Designing a minibinder for a Myxococcaceae RES domain protein

The target, a RES domain-containing protein from Myxococcaceae or possibly one domain of it: MLLWRLVPERWADTAFTGEGARLYGGRWNSAGTPLVYLSSALSLAALEVLVHADVEDLPSRFAACSVEVPAAVAGAIETVDPETLSKDWRAVSAPPELRAFGNAWVREARSALLAMPSVIIPEEQNFLLNPAHADFKKLEVRPSRAFFFDPRLYAAD

The starting binder, 65 residues long: MTLRERYRAAMRRARRLGVDVDEVLAQVPGLDRLMENLKGSLPPPYNEEPVDLLEEAVREALAAQ

Computed backbone of the complex, before any changes:
């Protein structure tokens, strides 16, 4: 299966290092914990950008980055059970519990990939990738390709 | 105008004039690092530096016409 990430073009070569998440934290990690946020589809990855920022405020050139997940690694994916989380886990401001969960998942090296429902499109999945996990080398990082947001997303004059 | 309003206006104008905004923003390393992980970041701008650079690039583009 393919998992996707959008990054500014200048960062395409480091899209799978987890450096951005290490520097800034996110919904599922505190600053200091490297991991990679991925989506099950490129369209979901694009929507994840759009909920955080207007395209007008961003660089114009992006890279669509993907990894191919072989069956053996896909069979070992840990799945978050939302029933084990507090009821507000989908809140716009993520509860600290989610960051603690992701930090521990990385620290304990439980799997290379962690799956959860997308907060935005609950019928679809987002993933975390632990770049330090032993199975990371089994993934196939594909060549990135240029991606541009549709011109209709930019304001007319 | 707020800093965010100035930034938005400068970005729009720079793009209309054919300025490569990606190269202008690259001059502010802290800014482009934050953009790398949008899920953990607030949208730009964070200070006057990217706004001043964009406004200067706009002025240069207008002078070249």

In the starting complex, the binder's first helix lays arginines against the target's acidic Asp54, Glu56 and Asp57. Its second helix meets target Pro59, Ser60 and Arg61, and its third meets target Arg10 and Trp11. The loop that follows runs past target Gly20 and Gly25 to target Tyr37, Glu48 and His52.

All structures and outcomes here are computed predictions, with nothing measured in an assay. Mutations are always in the binder, and each variant is built on and compared with the baseline, the best design so far.

Problem: What do the loop mutations Leu34Arg, Lys39Glu and Leu42Pro do to the starting design?

Solution: Predicted binding is far stronger, and this variant becomes the baseline. Binder Lys39 lay against target Tyr37, Glu48 and His52, whereas Glu39 forms a salt bridge and a hydrogen bond with target Arg27, despite the like charge of Glu48 nearby. Binder residue 34 still touches target Tyr24, and residue 42 still has no lasting contact. The new charge pair is a plausible cause, though the three mutations are not tested separately.

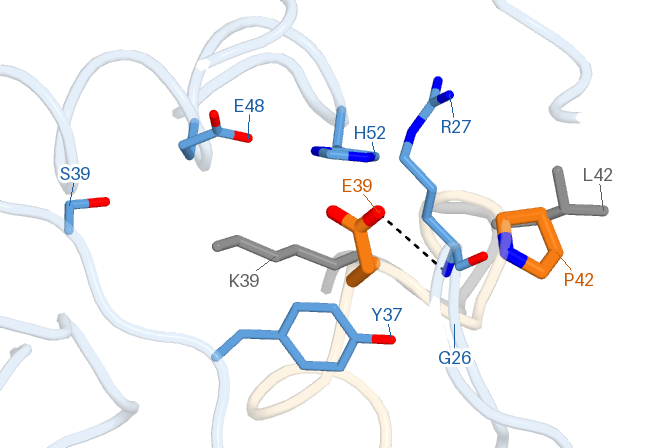
Lys39Glu and Leu42Pro near target Arg27, Tyr37 and Glu48, with old side chains gray, new ones orange and target residues blue. Throughout, dashed lines are the polar contacts of just the one model drawn; the text follows the consensus of the predictions, so the two can differ.

Problem: How does a variant with Asp20His, Asn37Val and Glu39Met fare?

Solution: It scores far below the baseline. Among these binder loop residues, His20 loses the salt bridge to target Arg61, Met39 loses the one to target Arg27, and Val37 cannot make asparagine's hydrogen bonds to the target backbone at Gly20 and Gly25. Nonpolar contact seems a poor exchange for these polar links.

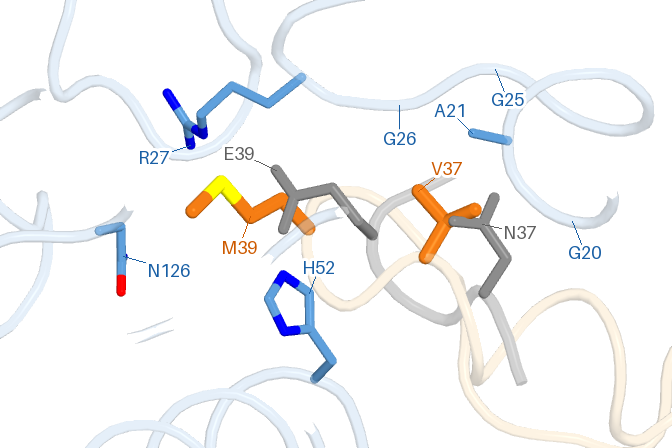
Glu39Met and Asn37Val with target Gly20, Gly25 and Arg27.

Problem: What follows from Asp22Thr and Ala26Tyr in the second helix, plus Gly40Trp in the loop?

Solution: Predicted affinity falls sharply. Binder Thr22 keeps the hydrogen bonds to the target backbone but lacks the charge to pair with target Arg61. Binder Trp40 lies against target Tyr37, Glu48 and Asn126, giving up glycine's backbone bond to target Gly25. Binder Tyr26 touches target Arg10, as alanine did.

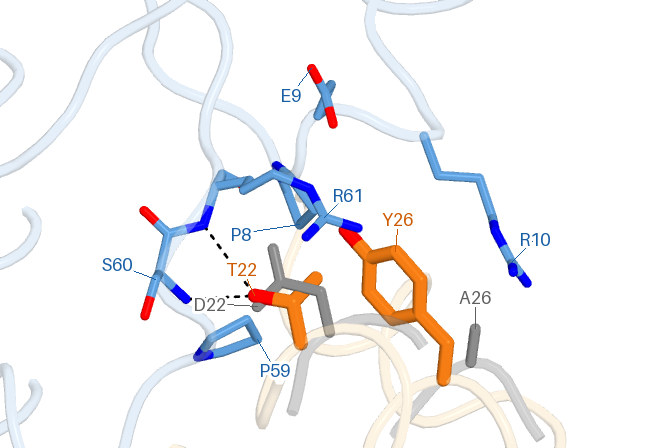
Asp22Thr and Ala26Tyr beside target Arg10, Ser60 and Arg61.

Problem: Where do Asp20Tyr, Ala26Tyr and Glu36Asp leave the design?

Solution: It scores far below the baseline. In the binder's loop, the shorter Asp36 keeps the salt bridge to target Arg5 but no longer reaches target Val7, Pro8 or Trp11. Binder Tyr20 merely rests against target Arg61, which also loses its salt bridge to binder Asp22. The cost cannot be assigned to any one mutation.

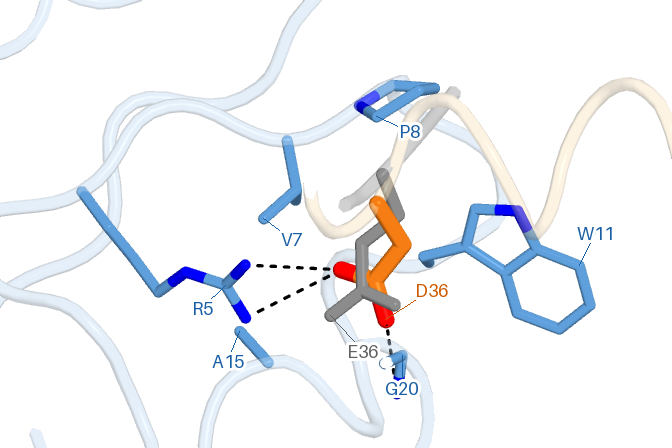
Glu36Asp among target Arg5, Pro8, Trp11 and Gly20.

Problem: What happens when the loop takes Arg34Trp, Glu36Gly and Leu38Tyr?

Solution: The set is predicted to be strongly deleterious. Binder Gly36 has no side chain to pair with target Arg5, and residue 38 leaves target His52 and Leu58 for Ala21 and Tyr37. Binder Trp34 stays on target Tyr24, but the binder as a whole shifts, losing salt bridges to target Arg10, Glu56 and Asp57.

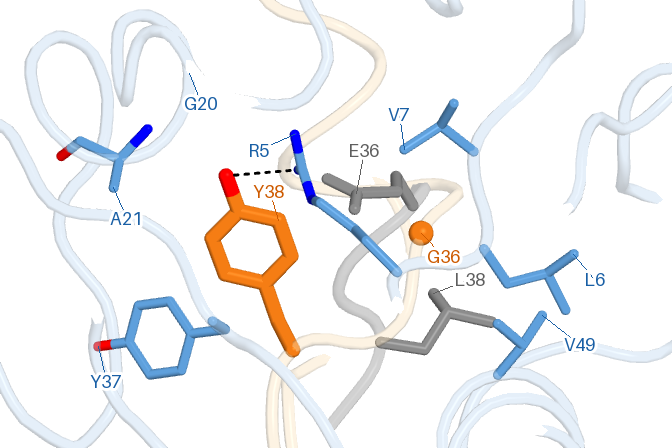
Glu36Gly and Leu38Tyr near target Arg5, Ala21 and Tyr37, with the old binder laid onto the new pose.

Problem: How do Asp20Glu, Asp32Val and Glu39Trp affect the prediction?

Solution: Predicted binding is weaker. Binder Glu20 preserves the salt bridge to target Arg61, but Val32, in the third helix, and Trp39 give up those to target Arg10 and Arg27. Both hydrophobic side chains find surface to lie on, which apparently does not repay the lost charge pairs.

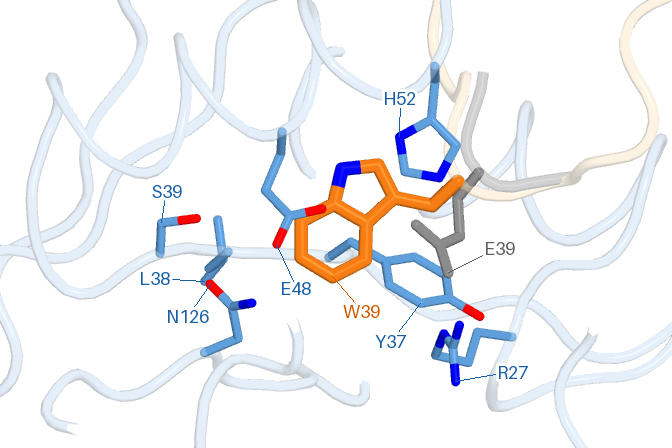
Glu39Trp with target Arg27, Tyr37, Glu48 and Asn126.

Problem: What is the effect of Arg16Pro, Glu36His and Pro44Ser?

Solution: The variant scores far below the baseline. It cannot be placed reliably on the target, so its contacts are unknown. In the baseline, binder Glu36 pairs with target Arg5 and binder Pro44 rests on target Asp57 and Leu58. Losing these may matter, and proline may also distort the first helix.

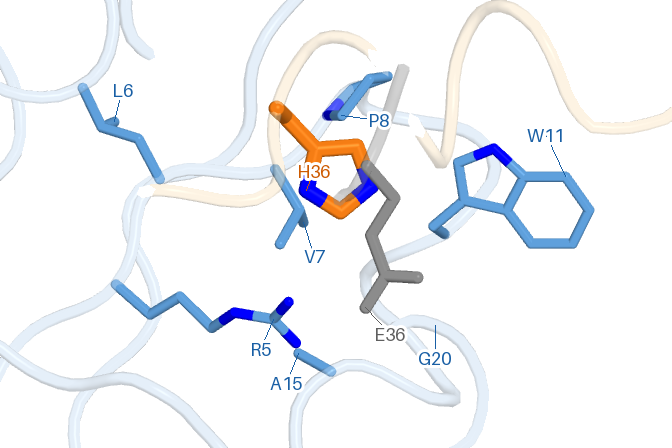
Glu36His near target Arg5, Pro8 and Trp11.

Problem: How do Val21Ala, Asp32Asn and Glu36Met compare with the baseline?

Solution: Predicted affinity falls steeply. Binder Val21 only grazed the target, but the two acids paired with target Arg10 and Arg5. Their uncharged replacements keep little beyond contact around target Pro8, and binder Arg15 loses its hydrogen bonds too. Asparagine is close to aspartate in shape, which suggests that charge matters at position 32.

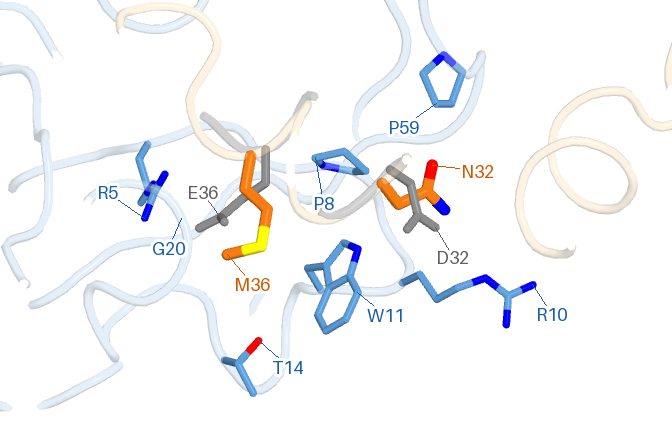
Glu36Met and Asp32Asn with target Arg5, Pro8, Arg10 and Trp11.

Problem: What comes of Arg15Gln, Asp22Gly and Met35His?

Solution: Predicted binding is far weaker, and no dependable complex emerges. The original binder residues all engage the target between Glu56 and Arg61, Arg15 and Asp22 through hydrogen bonds and Met35 through nonpolar contact. Changing them together probably loosens the hold on that whole stretch.

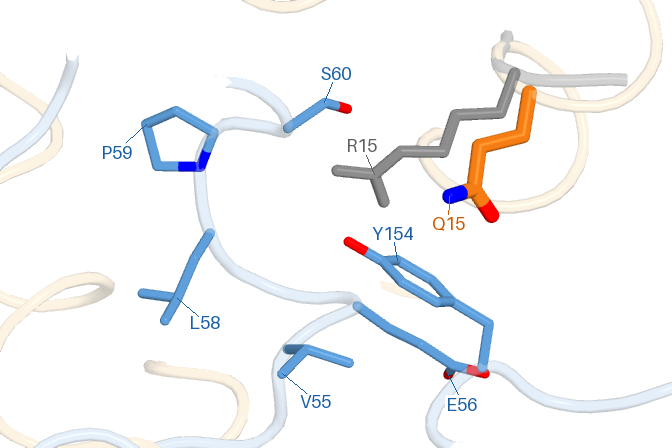
Arg15Gln near target Glu56, Leu58 and Ser60, with the variant laid onto the earlier pose.

Problem: What if the binder carries Arg8Asn, Asp32Met and Arg33Ile?

Solution: The combination is predicted to be highly deleterious, and its placement is uncertain. In the baseline, binder Arg8 pairs with target Asp54 and Asp57, binder Asp32 pairs with target Arg10, and binder Arg33 hydrogen-bonds to target Thr14. The variant presumably weakens two separate patches at once.

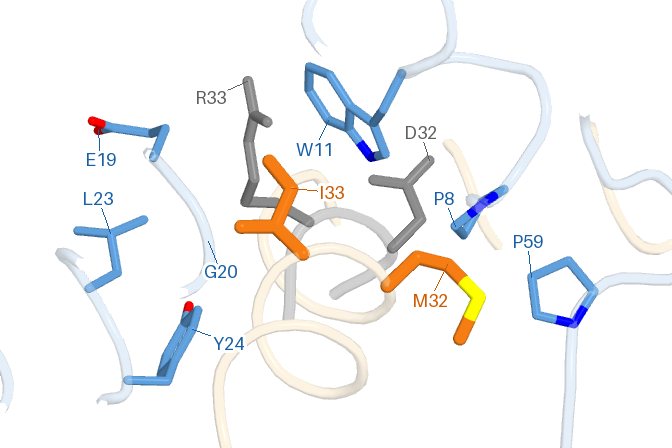
Arg33Ile and Asp32Met near target Trp11, Glu19 and Leu23, with the variant laid onto the earlier pose.

Problem: Which way do Asp22Asn, Asp32Leu and Arg33Glu move predicted affinity?

Solution: It falls a long way, with no trustworthy structure to inspect. The mutations remove the acids facing target Arg61 and Arg10 and put a negative charge where binder Arg33 lay beside target Glu19. A poorer match of charges is a reasonable guess.

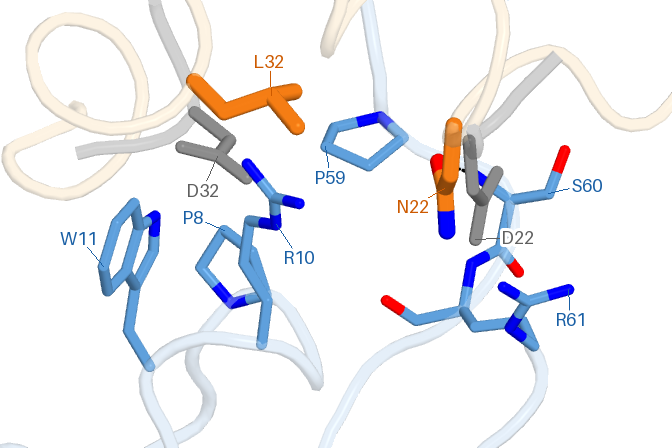
Asp22Asn and Asp32Leu with target Arg10, Trp11 and Arg61.

Problem: How does the design respond to Arg8Tyr, Arg33Tyr and Asn37Asp?

Solution: It scores far below the baseline, and its binding mode is unresolved. Tyrosine cannot reproduce binder Arg8's salt bridges, and aspartate lacks the amide with which binder Asn37 can donate hydrogen bonds to the target backbone. Either loss could contribute, as could the change at 33.

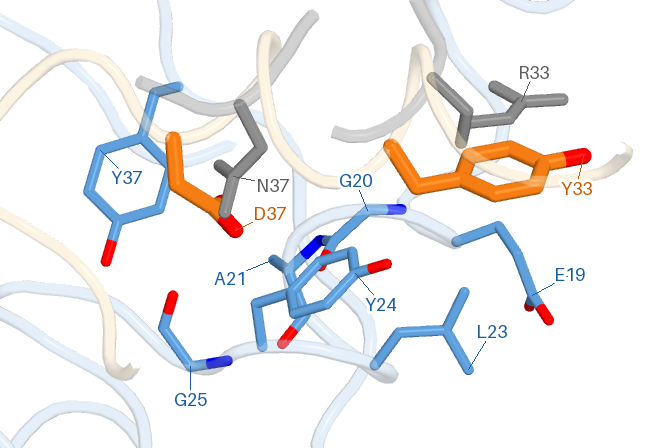
Arg33Tyr and Asn37Asp beside target Glu19, Gly20, Leu23 and Gly25.

Problem: What do Arg8Ile, Asp20Glu and Arg34Asn do together?

Solution: Predicted binding is much weaker, and the new contacts cannot be read with confidence. Binder Glu20 kept its salt bridge in an earlier variant, so suspicion falls more on removing Arg8 from the target's acidic patch, or Arg34 from target Tyr24.

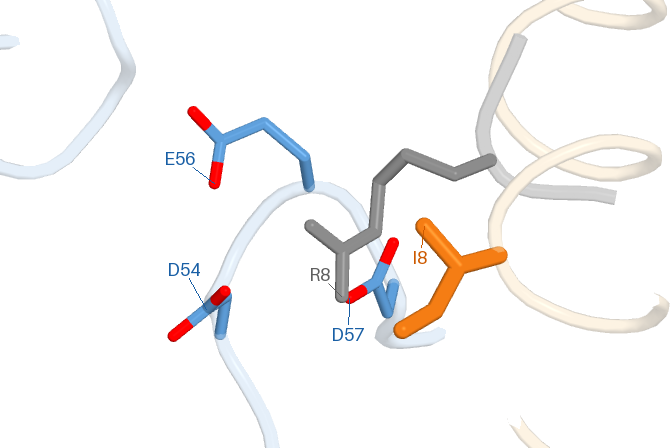
Arg8Ile facing target Asp54, Glu56 and Asp57.

Problem: What results from Leu17Arg, Met35Ala and Pro50Asp?

Solution: Predicted affinity rises, and this variant becomes the baseline. Binder positions 17 and 50, in the first and fourth helices, have no persistent target contact before or after. Binder Ala35 touches target Pro8 and Pro59, where methionine touched Leu58 and Pro59. The backbones of binder Arg33 and Leu38 gain hydrogen bonds to target Tyr24 and His52, while some polar contacts elsewhere disappear. The smaller side chain may let the loop settle differently, but its share of the gain is not isolated.

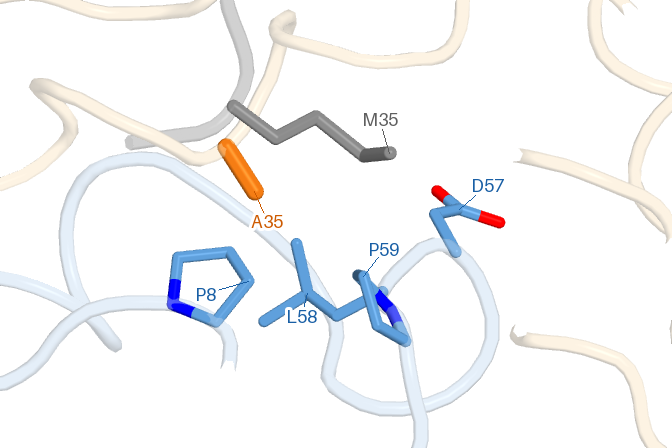
Met35Ala with target Pro8, Leu58 and Pro59.

Problem: How does this baseline take the loop mutations Glu39Lys, Ser41Gly and Pro42Ala?

Solution: They are predicted to be deleterious. In this baseline, binder Glu39 pairs with target Arg5 and hydrogen-bonds to the backbone of target Leu6, and lysine does neither. Binder Gly41 gains a backbone bond to target His52, while Ala42 only brushes that residue, on which proline rested. The result fits a preference for an acid at 39.

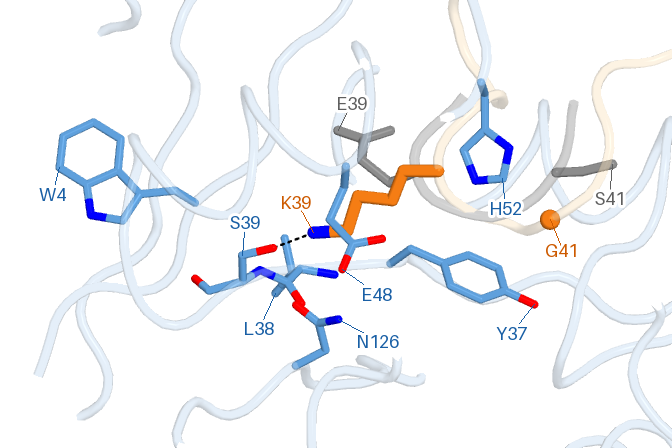
Glu39Lys and Ser41Gly near target Tyr37, Glu48 and His52.

Problem: Where does a variant with Arg12Phe, Asp20Gln and Glu36Asp land?

Solution: It is predicted to be neutral, and the baseline stays. Binder positions 12 and 20 lose their salt bridges to target Glu56 and Arg61, and Phe12 meets target Asp157 instead. Binder Asp36 forms a salt bridge with target Arg5. The lost pairs may be dispensable or offset by new contacts, and the shorter acid appears tolerable in this setting.

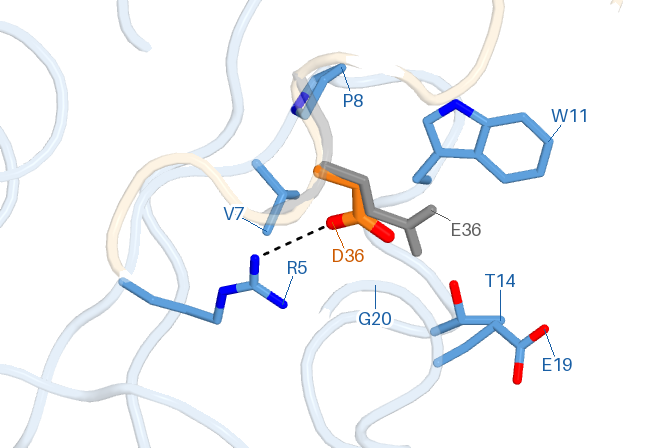
Glu36Asp with target Arg5, Trp11 and Gly20.

Problem: What happens with Arg12Lys, Arg15Lys and Arg33Leu?

Solution: Predicted binding is weaker. Both lysines only skim target Glu56, losing binder Arg12's salt bridge and Arg15's hydrogen bonds to target Glu56, Leu58 and Ser60. Binder Leu33 still lies on target Trp11 and Leu23 but lacks the backbone bond to Tyr24. Charge alone may be insufficient at 15, where arginine's branched tip can reach several partners.

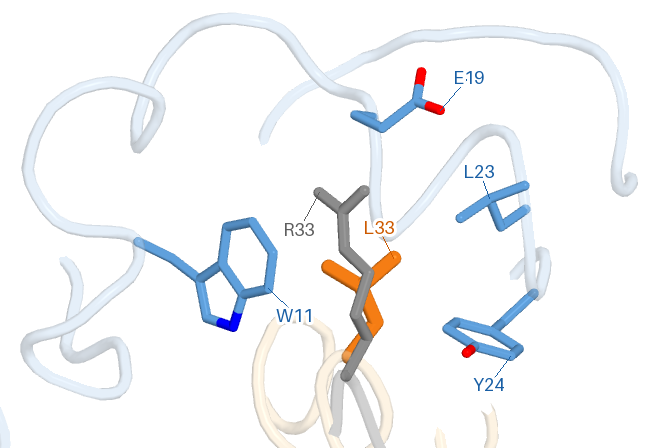
Arg33Leu beside target Trp11, Leu23 and Tyr24.

Problem: How do Arg16Lys, Asp32Leu and Asn37Gln turn out?

Solution: The variant scores far below the baseline. Binder Leu32 gains nonpolar contact but forfeits the salt bridge to target Arg10. The longer Gln37 hydrogen-bonds to the target backbone at Ala21 instead of Gly25, and binder Lys16 loses touch with target Asp157. Again, added packing does not seem to replace a well-placed polar group.

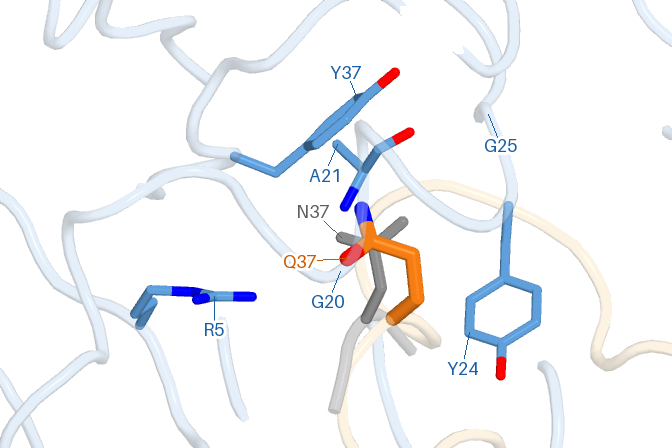
Asn37Gln among target Gly20, Ala21 and Gly25.

Problem: What is predicted for Leu25Trp, Glu36Met and Pro44Phe?

Solution: Predicted affinity falls greatly. Binder Met36 loses the backbone hydrogen bond to target Arg5. Binder Trp25 spreads from target Pro59 onto Asp57 and Leu58, and residue 44 moves from target Tyr24 to Asp57. Binder Arg15 loses its hydrogen bonds to that same stretch, perhaps because the large rings crowd it.

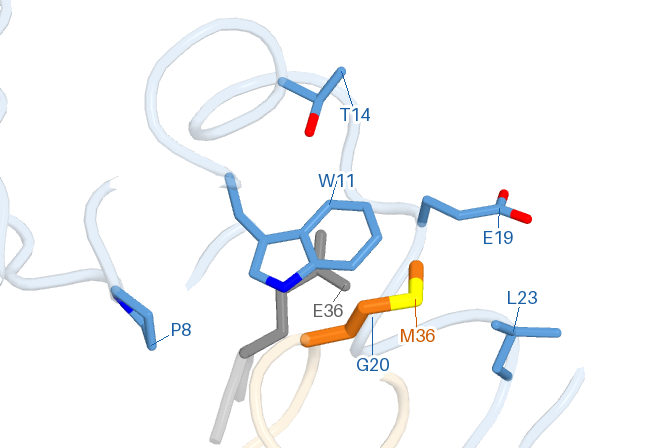
Glu36Met with target Trp11, Glu19 and Leu23.

The best design overall carries Leu17Arg, Leu34Arg, Met35Ala, Lys39Glu, Leu42Pro and Pro50Asp. It scores far above the start, and its interface is predicted with confidence.

Its sequence: MTLRERYRAAMRRARRRGVDVDEVLAQVPGLDRRAENLEGSPPPPYNEEDVDLLEEAVREALAAQ

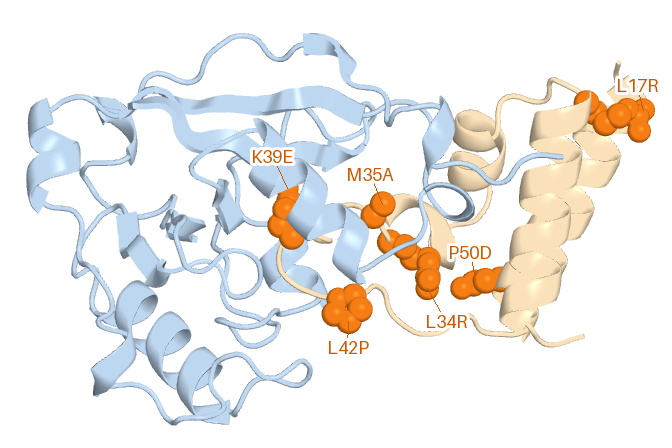
The whole final complex, with the target pale blue, the binder pale orange and side chains that differ from the start as orange spheres.

The predictions favor a binder that matches this target's charges patch by patch, although mutations always come in groups, so each position's role is an inference. On the first helix they favor arginine at 8, against target Asp54, Glu56 and Asp57, and at 15, against the neighboring target backbone. Opposite the target's arginines they favor acids: binder Asp22 for target Arg61, binder Asp32 for target Arg10, and binder Glu36 and Glu39 near target Arg5. Aspartate at 36 appears in one neutral variant and one that scores far lower.

Between these charge pairs, the predictions favor binder Arg33 lying over target Trp11 and Leu23, binder Asn37 bonding to the target backbone, and a loop with small Ala35 and Gly40 around the nonpolar Leu38. Binder positions 12 and 20 look more flexible. The changes to avoid are trading the central charged residues for uncharged or oppositely charged ones, assuming that lysine can replace Arg15 or glutamine Asn37, and adding bulky aromatic rings to the second helix or to the long loop after the third.